Designing a nanobody against a bacterial LAGLIDADG homing endonuclease domain protein

The starting design is this nanobody: QLQLVESGGGLVQAGGSMRLSCAASRNIINYLMGWHRQAPGKQRELVAKIPDTDPQYADSVKGRFTISRDNTKNTVYLQMNSLKVEDTAVYYCAALYLKNGEEYWGQGTQVTVSS

Its target is a bacterial LAGLIDADG homing endonuclease domain-containing protein: MKPTDINLDNPYYAYLFGFIQTDGHLYNNTRDRGRLSIEVNKKDEHILWAFKSLLPFNSSITERVRKTNFSNNHTSVIWRVYDKRFRDYLELWGLPNGCKSELIKTPSCSFSKVDYFRGLIDGDGSLGLTCKGFPFLSFVTSSSHIVVEYIELISQITGKVKTSNRNTRDSIYNIVVYKEDAQKLAKHLYYDGCLALSRKLIKANEVLNWSRPANMRCVTNRKFWTPEEDKYITNHPIESSMKVLGRSRNSIELRLWRLNKQSKQSVTN

The binder's CDR3 lies along the target loop containing Thr68, Asn69 and Phe70, and reaches target Asp23, Asn41 and Arg66. Binder residues from all three CDRs and the framework surround Phe70, while CDR1 rests on target Gly123 to Ser126 and Val140.

Numbering is sequential along each chain, not by an antibody scheme. All structures and effects here come from computational prediction, and none has been confirmed by experiment.

1. Problem: What does N27E+K49W do? Solution: Predicted stability is essentially unchanged, so the starting design stays. In CDR1, Glu27 keeps the contact with target Val140 and adds Ile172. In CDR2, Trp49 still touches target Phe70 but lacks lysine's hydrogen bond to its backbone. Gains and losses may cancel.

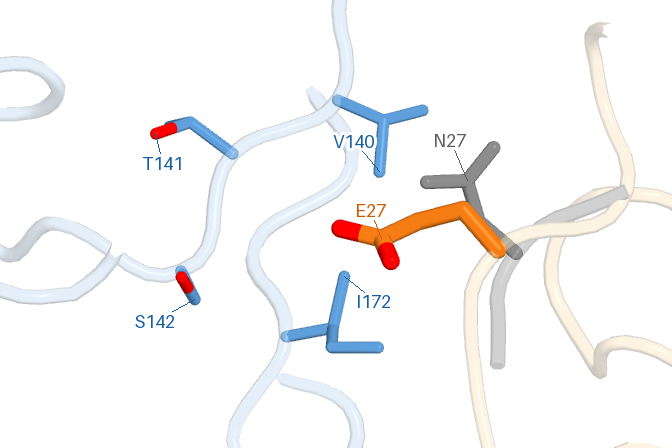
N27E near target Val140 and Ile172, with the old side chain gray, the new one orange and target residues blue. Here and below, any dashes link polar atoms that lie close in one sampled model; the text goes by what most predictions agree on, which may be fewer bonds.

2. Problem: How does G101Y+E103K fare? Solution: It is predicted to destabilize the complex greatly. In CDR3, Gly101 normally hydrogen-bonds through its backbone to target His74, and Glu103 bonds to target Asn69. The mutant cannot be placed reliably, so crowding at 101 and charge reversal at 103 are only possible causes.

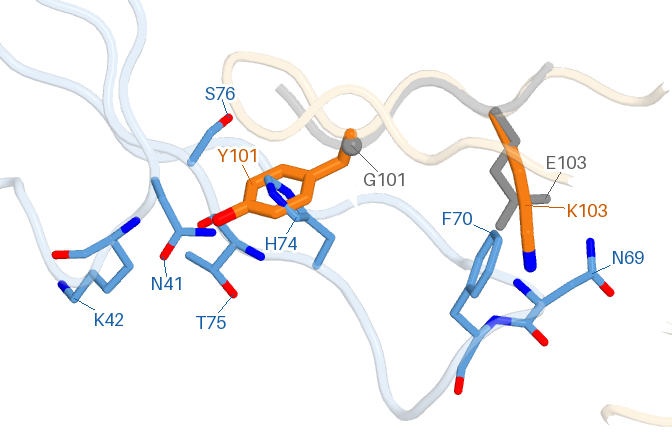
G101Y+E103K laid onto the earlier pose, near target Asn41, Asn69 and His74.

3. Problem: What follows from K99S+N100T? Solution: The pair is predicted to destabilize the complex. In CDR3, Ser99 touches target Val40 but gives up lysine's salt bridge to target Asp23, a plausible cost in this background. Binder Thr100 repeats asparagine's contacts with target Glu39 and Arg66.

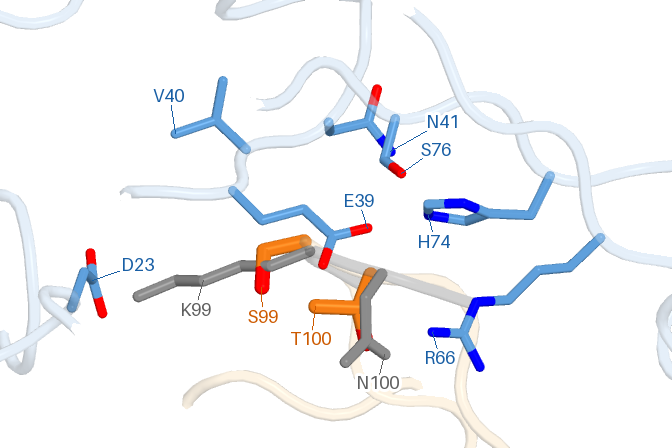
K99S+N100T near target Asp23, Glu39, Val40 and Arg66.

4. Problem: What is the effect of L96E+E103N? Solution: This mutant is predicted to stabilize the complex and becomes the best design so far. In CDR3, Glu96 keeps leucine's packing against target Thr68 and Phe70, adding a hydrogen bond to Thr68 and contact with His74. A polar tip may suit these polar neighbors. The binder's shorter Asn103 retains the bond to the backbone of target Asn69, but loses the other Asn69 bond and the Phe70 contact. Neither mutation can be credited alone.

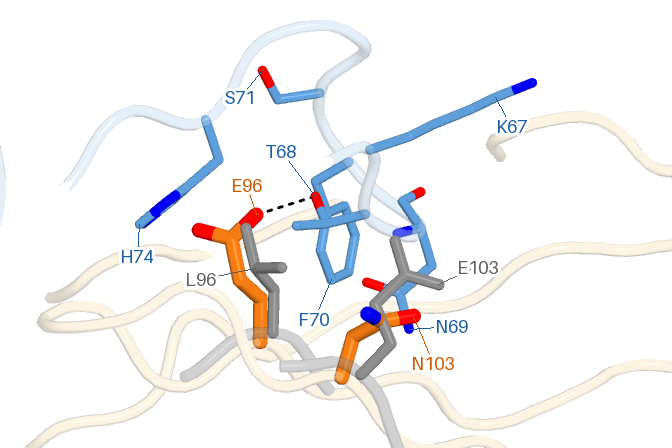
L96E+E103N beside target Thr68, Asn69, Phe70 and His74.

5. Problem: What about D52G+E96Q+G101D? Solution: Strong destabilization is predicted. The mutations alter CDR2 Asp52 and CDR3 Glu96 and Gly101, which hydrogen-bond to target Ser126, Thr68 and His74, respectively. Glycine has no side chain to replace aspartate's, but without a dependable model of the mutant the cause stays open.

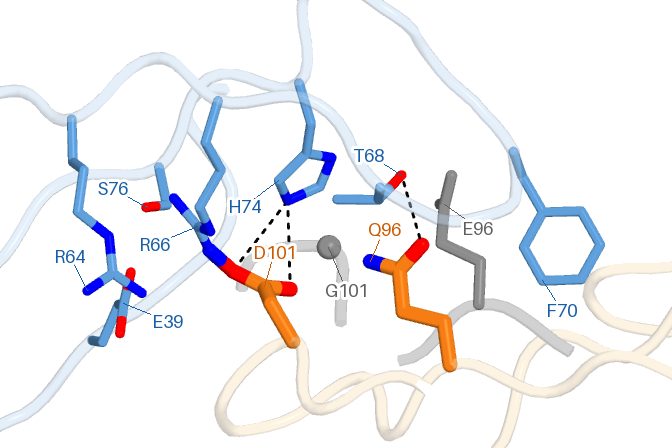
E96Q+G101D near target Arg66, Thr68 and His74.

6. Problem: How does L32V+L98R+K99S compare? Solution: It is predicted to stabilize the complex, and all three mutations carry forward. In CDR3, Arg98 keeps the backbone bonds to target Asn41 and His74, gains a salt bridge to Asp44, and packs against Asn41 and Arg199 despite the latter's like charge. That longer reach may outweigh what binder Ser99 gives up, including the bridge to target Asp23. In CDR1, Val32 touches target Phe70 as leucine does.

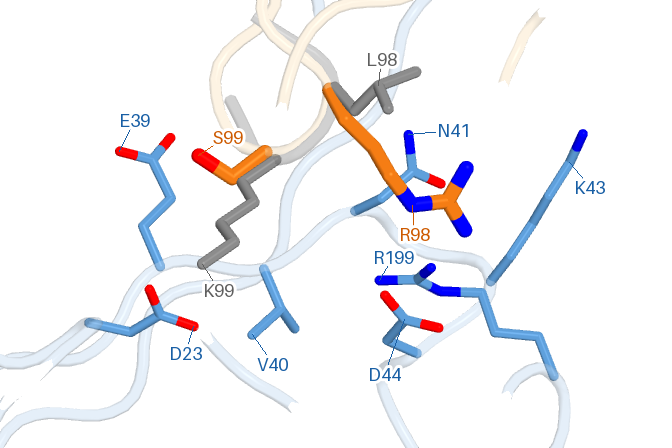
L98R+K99S near target Asp23, Asn41, Asp44 and Arg199.

7. Problem: What does A95H+R98Y+Y104F do? Solution: These CDR3 mutations are predicted to destabilize the complex severely. Binder Ala95 and Tyr104 normally make backbone hydrogen bonds to target Asn69, while Arg98 pairs with target Asp44. A bulky histidine might disturb the hold on Asn69, but no trustworthy arrangement emerges to show it.

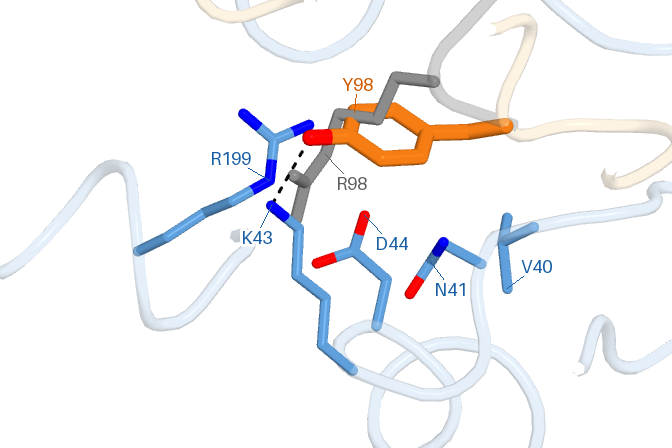
R98Y near target Asn41, Asp44 and Arg199.

8. Problem: What happens with R26K+I29G+R98N? Solution: Destabilization is predicted. In CDR1, position 26 stays peripheral, while Gly29 loses most of isoleucine's packing against target Gly125, Ser126 and Val140. In CDR3, Asn98 keeps the backbone bonds but no longer reaches target Asp44 or Arg199. The two smaller side chains probably leave the interface less well filled.

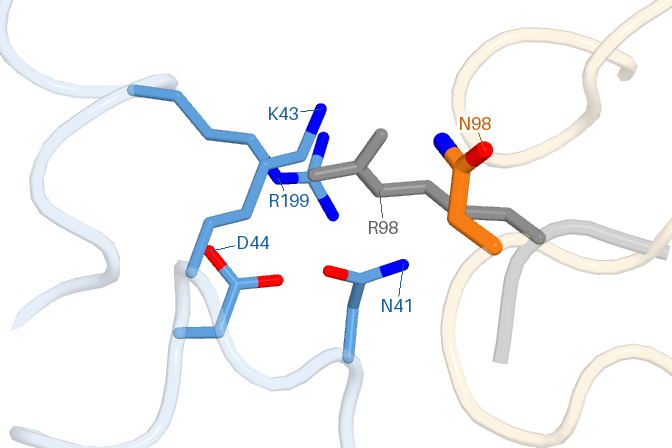
R98N near target Asn41, Asp44 and Arg199.

9. Problem: How does N103T+Y104F fare? Solution: It is predicted to destabilize the complex sharply. Binder Thr103 only grazes the target loop, losing asparagine's bond to the Asn69 backbone. The backbone bonds from binder positions 95 and 104 to Asn69 also vanish. Branched threonine may fit poorly here, although the loss of tyrosine's hydroxyl could contribute.

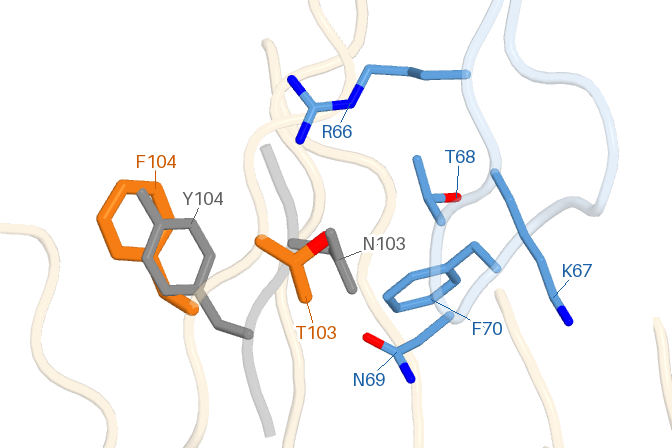
N103T+Y104F beside target Thr68, Asn69 and Phe70.

10. Problem: What is the effect of V32I+Y97L+N103E? Solution: A large destabilization is predicted. Binder Ile32 still meets target Phe70, position 97 remains marginal, and Glu103 regains a bond to target Asn69. However, binder Ala95, Glu96 and Arg98 lose contacts with target Asn69, His74 and Asn41, respectively. This suggests that one added bond cannot offset a poorer fit along CDR3.

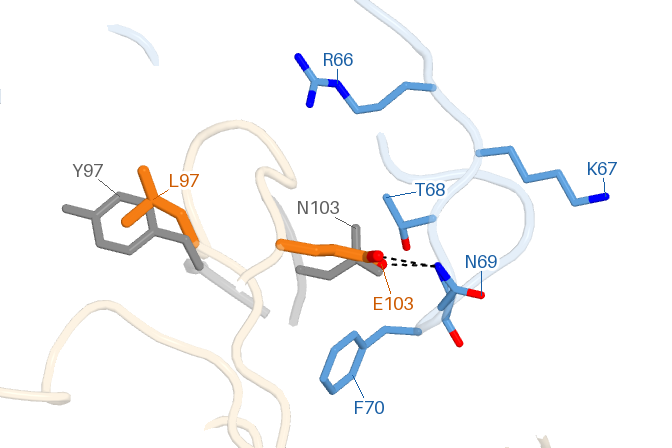
Y97L+N103E with target Thr68, Asn69 and Phe70.

11. Problem: What follows from G34V+E102D? Solution: The pair is predicted to destabilize the complex greatly. CDR1 Gly34 and CDR3 Glu102 only brush target Phe70 and Arg66, respectively, and the mutant's placement is uncertain. The contacts do not explain this result.

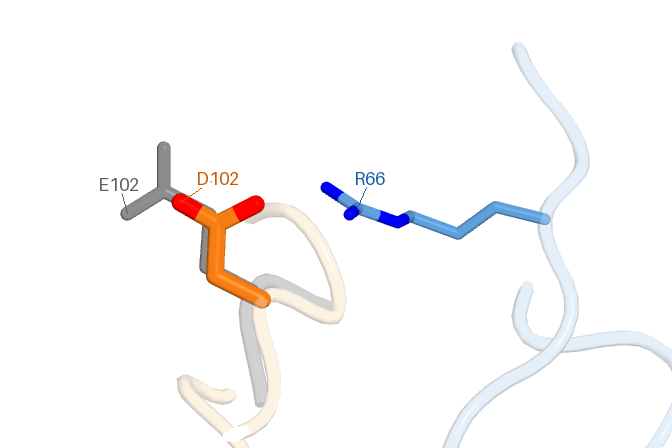
E102D laid onto the earlier pose, near target Arg66.

12. Problem: What about A95L+E96V+N103Y? Solution: Severe destabilization is predicted. All three original CDR3 residues hydrogen-bond to target Thr68 or Asn69. Valine lacks glutamate's polar tip, and leucine and tyrosine add bulk. Either change could spoil the fit, but the model offers no reliable geometry to check.

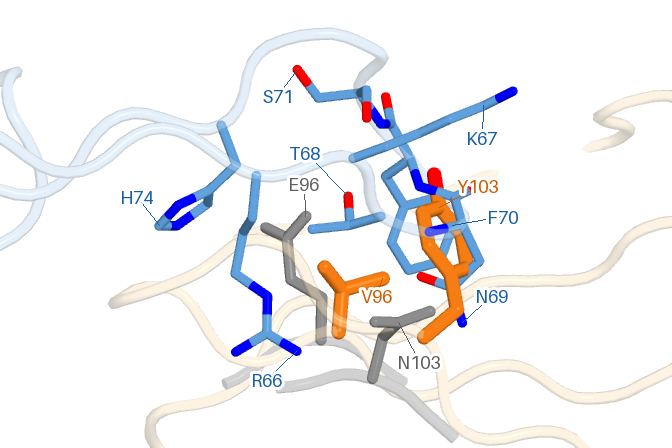
E96V+N103Y laid onto the earlier pose, near target Thr68, Asn69 and Phe70.

13. Problem: What does N30K+P51E+N100T do? Solution: Predicted to stabilize the complex, it becomes the best design so far. In CDR1, Lys30 replaces asparagine's hydrogen bond to target Asp124 with salt bridges to Asp23 and Asp124 and a bond to the Thr22 backbone. In CDR2, Glu51 pairs with target Lys43, whereas proline has no steady partner. Binder Thr100 preserves the contacts with target Glu39 and Arg66. Charge matching is a likely explanation, though no mutation is isolated.

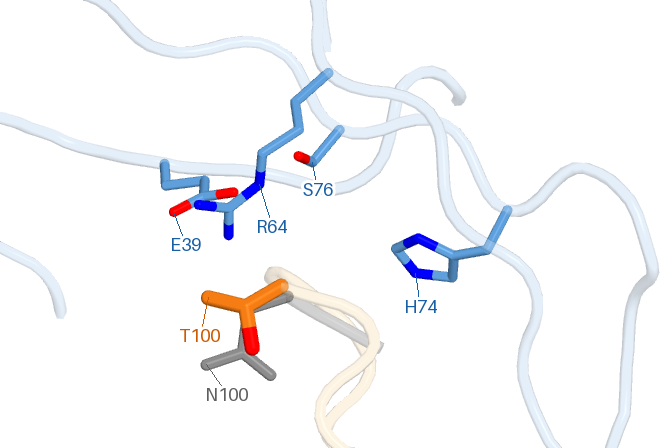
N100T near target Glu39, Arg64, His74 and Ser76.

14. Problem: How does D52Y+A94K+R98K compare? Solution: It is predicted to destabilize the complex strongly, and the nanobody sits differently. Binder Tyr52 leaves target Ser126 for Asp124, Gly125 and Val140. Binder Lys94 loses alanine's packing against target Asn69 and Phe70, while Lys98 trades arginine's contacts for a bond to the backbone of target Gly125. Added bulk at 52 or 94 may force the shift.

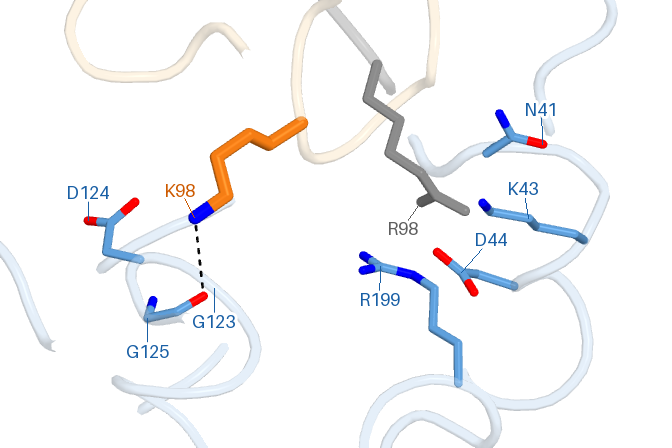
R98K with target Asn41, Asp44, Gly125 and Arg199.

15. Problem: What happens with D54E+R98Y+Y104Q? Solution: The predicted effect is about neutral, and the mutations are not kept. In CDR2, Glu54 preserves the salt bridge to target Lys203, and in CDR3, Gln104 preserves the backbone bond to target Asn69. Binder Tyr98 loses the bridge to target Asp44 but still lies against Asn41 and Arg199, without charge repulsion. Size may therefore matter more than charge at 98, though contacts gained elsewhere could compensate.

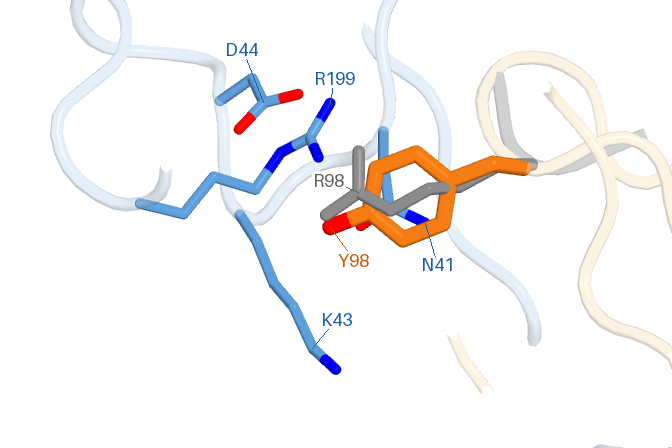
R98Y near target Asn41, Lys43, Asp44 and Arg199.

16. Problem: How does S99T+N103P fare? Solution: It is predicted to destabilize the complex greatly. Binder Thr99 adds contact with target Glu39, but Pro103 scarcely reaches target Asn69 and loses the bond to its backbone. Binder Glu96 gains bonds to that loop while leaving target His74. Rigid proline may reshape CDR3.

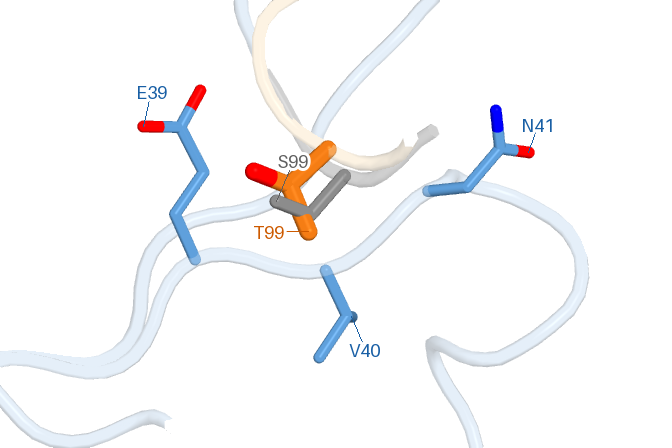
S99T near target Glu39, Val40 and Asn41.

The best design overall is mutant 13, which carries N30K+L32V+P51E+L96E+L98R+K99S+N100T+E103N. Its interface is modelled with confidence, and its complex is predicted to be far more stable than the starting one.

Its sequence is: QLQLVESGGGLVQAGGSMRLSCAASRNIIKYVMGWHRQAPGKQRELVAKIEDTDPQYADSVKGRFTISRDNTKNTVYLQMNSLKVEDTAVYYCAAEYRSTGENYWGQGTQVTVSS

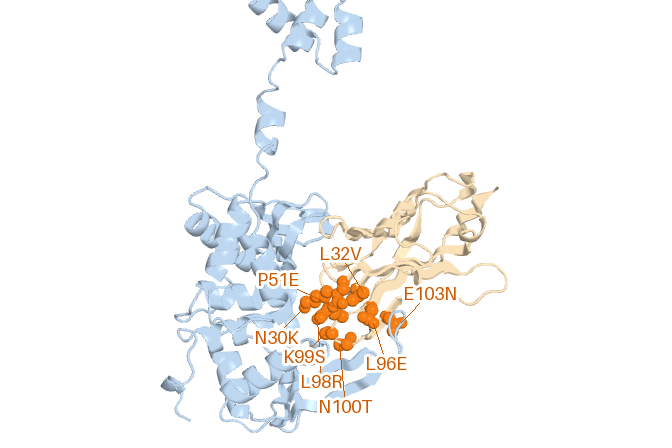
The whole final complex, with the target pale blue, the binder pale orange and side chains that differ from the start as orange spheres.

The predictions favor a binder that closely holds the target loop from Thr68 to Phe70. In CDR3, that means polar Glu96 and compact Asn103, backbone bonds from positions 95 and 104, and small residues at 94 and 95. Binder Val32, Leu46 and Lys49 supply packing around target Phe70. A large side chain at binder position 98, arginine or perhaps tyrosine, covers target Asn41 and Arg199, while Ile29 covers target Gly125, Ser126 and Val140. Complementary charges complete the interface: binder Lys30 faces target Asp23 and Asp124, and acids at binder positions 51 and 54 face target Lys43 and Lys203.

The predictions disfavor replacing binder Gly34, Gly101 or Asn103, enlarging 94 or 95, and shrinking 29 or 98. Because every mutant combines changes, these preferences for single positions remain inferences.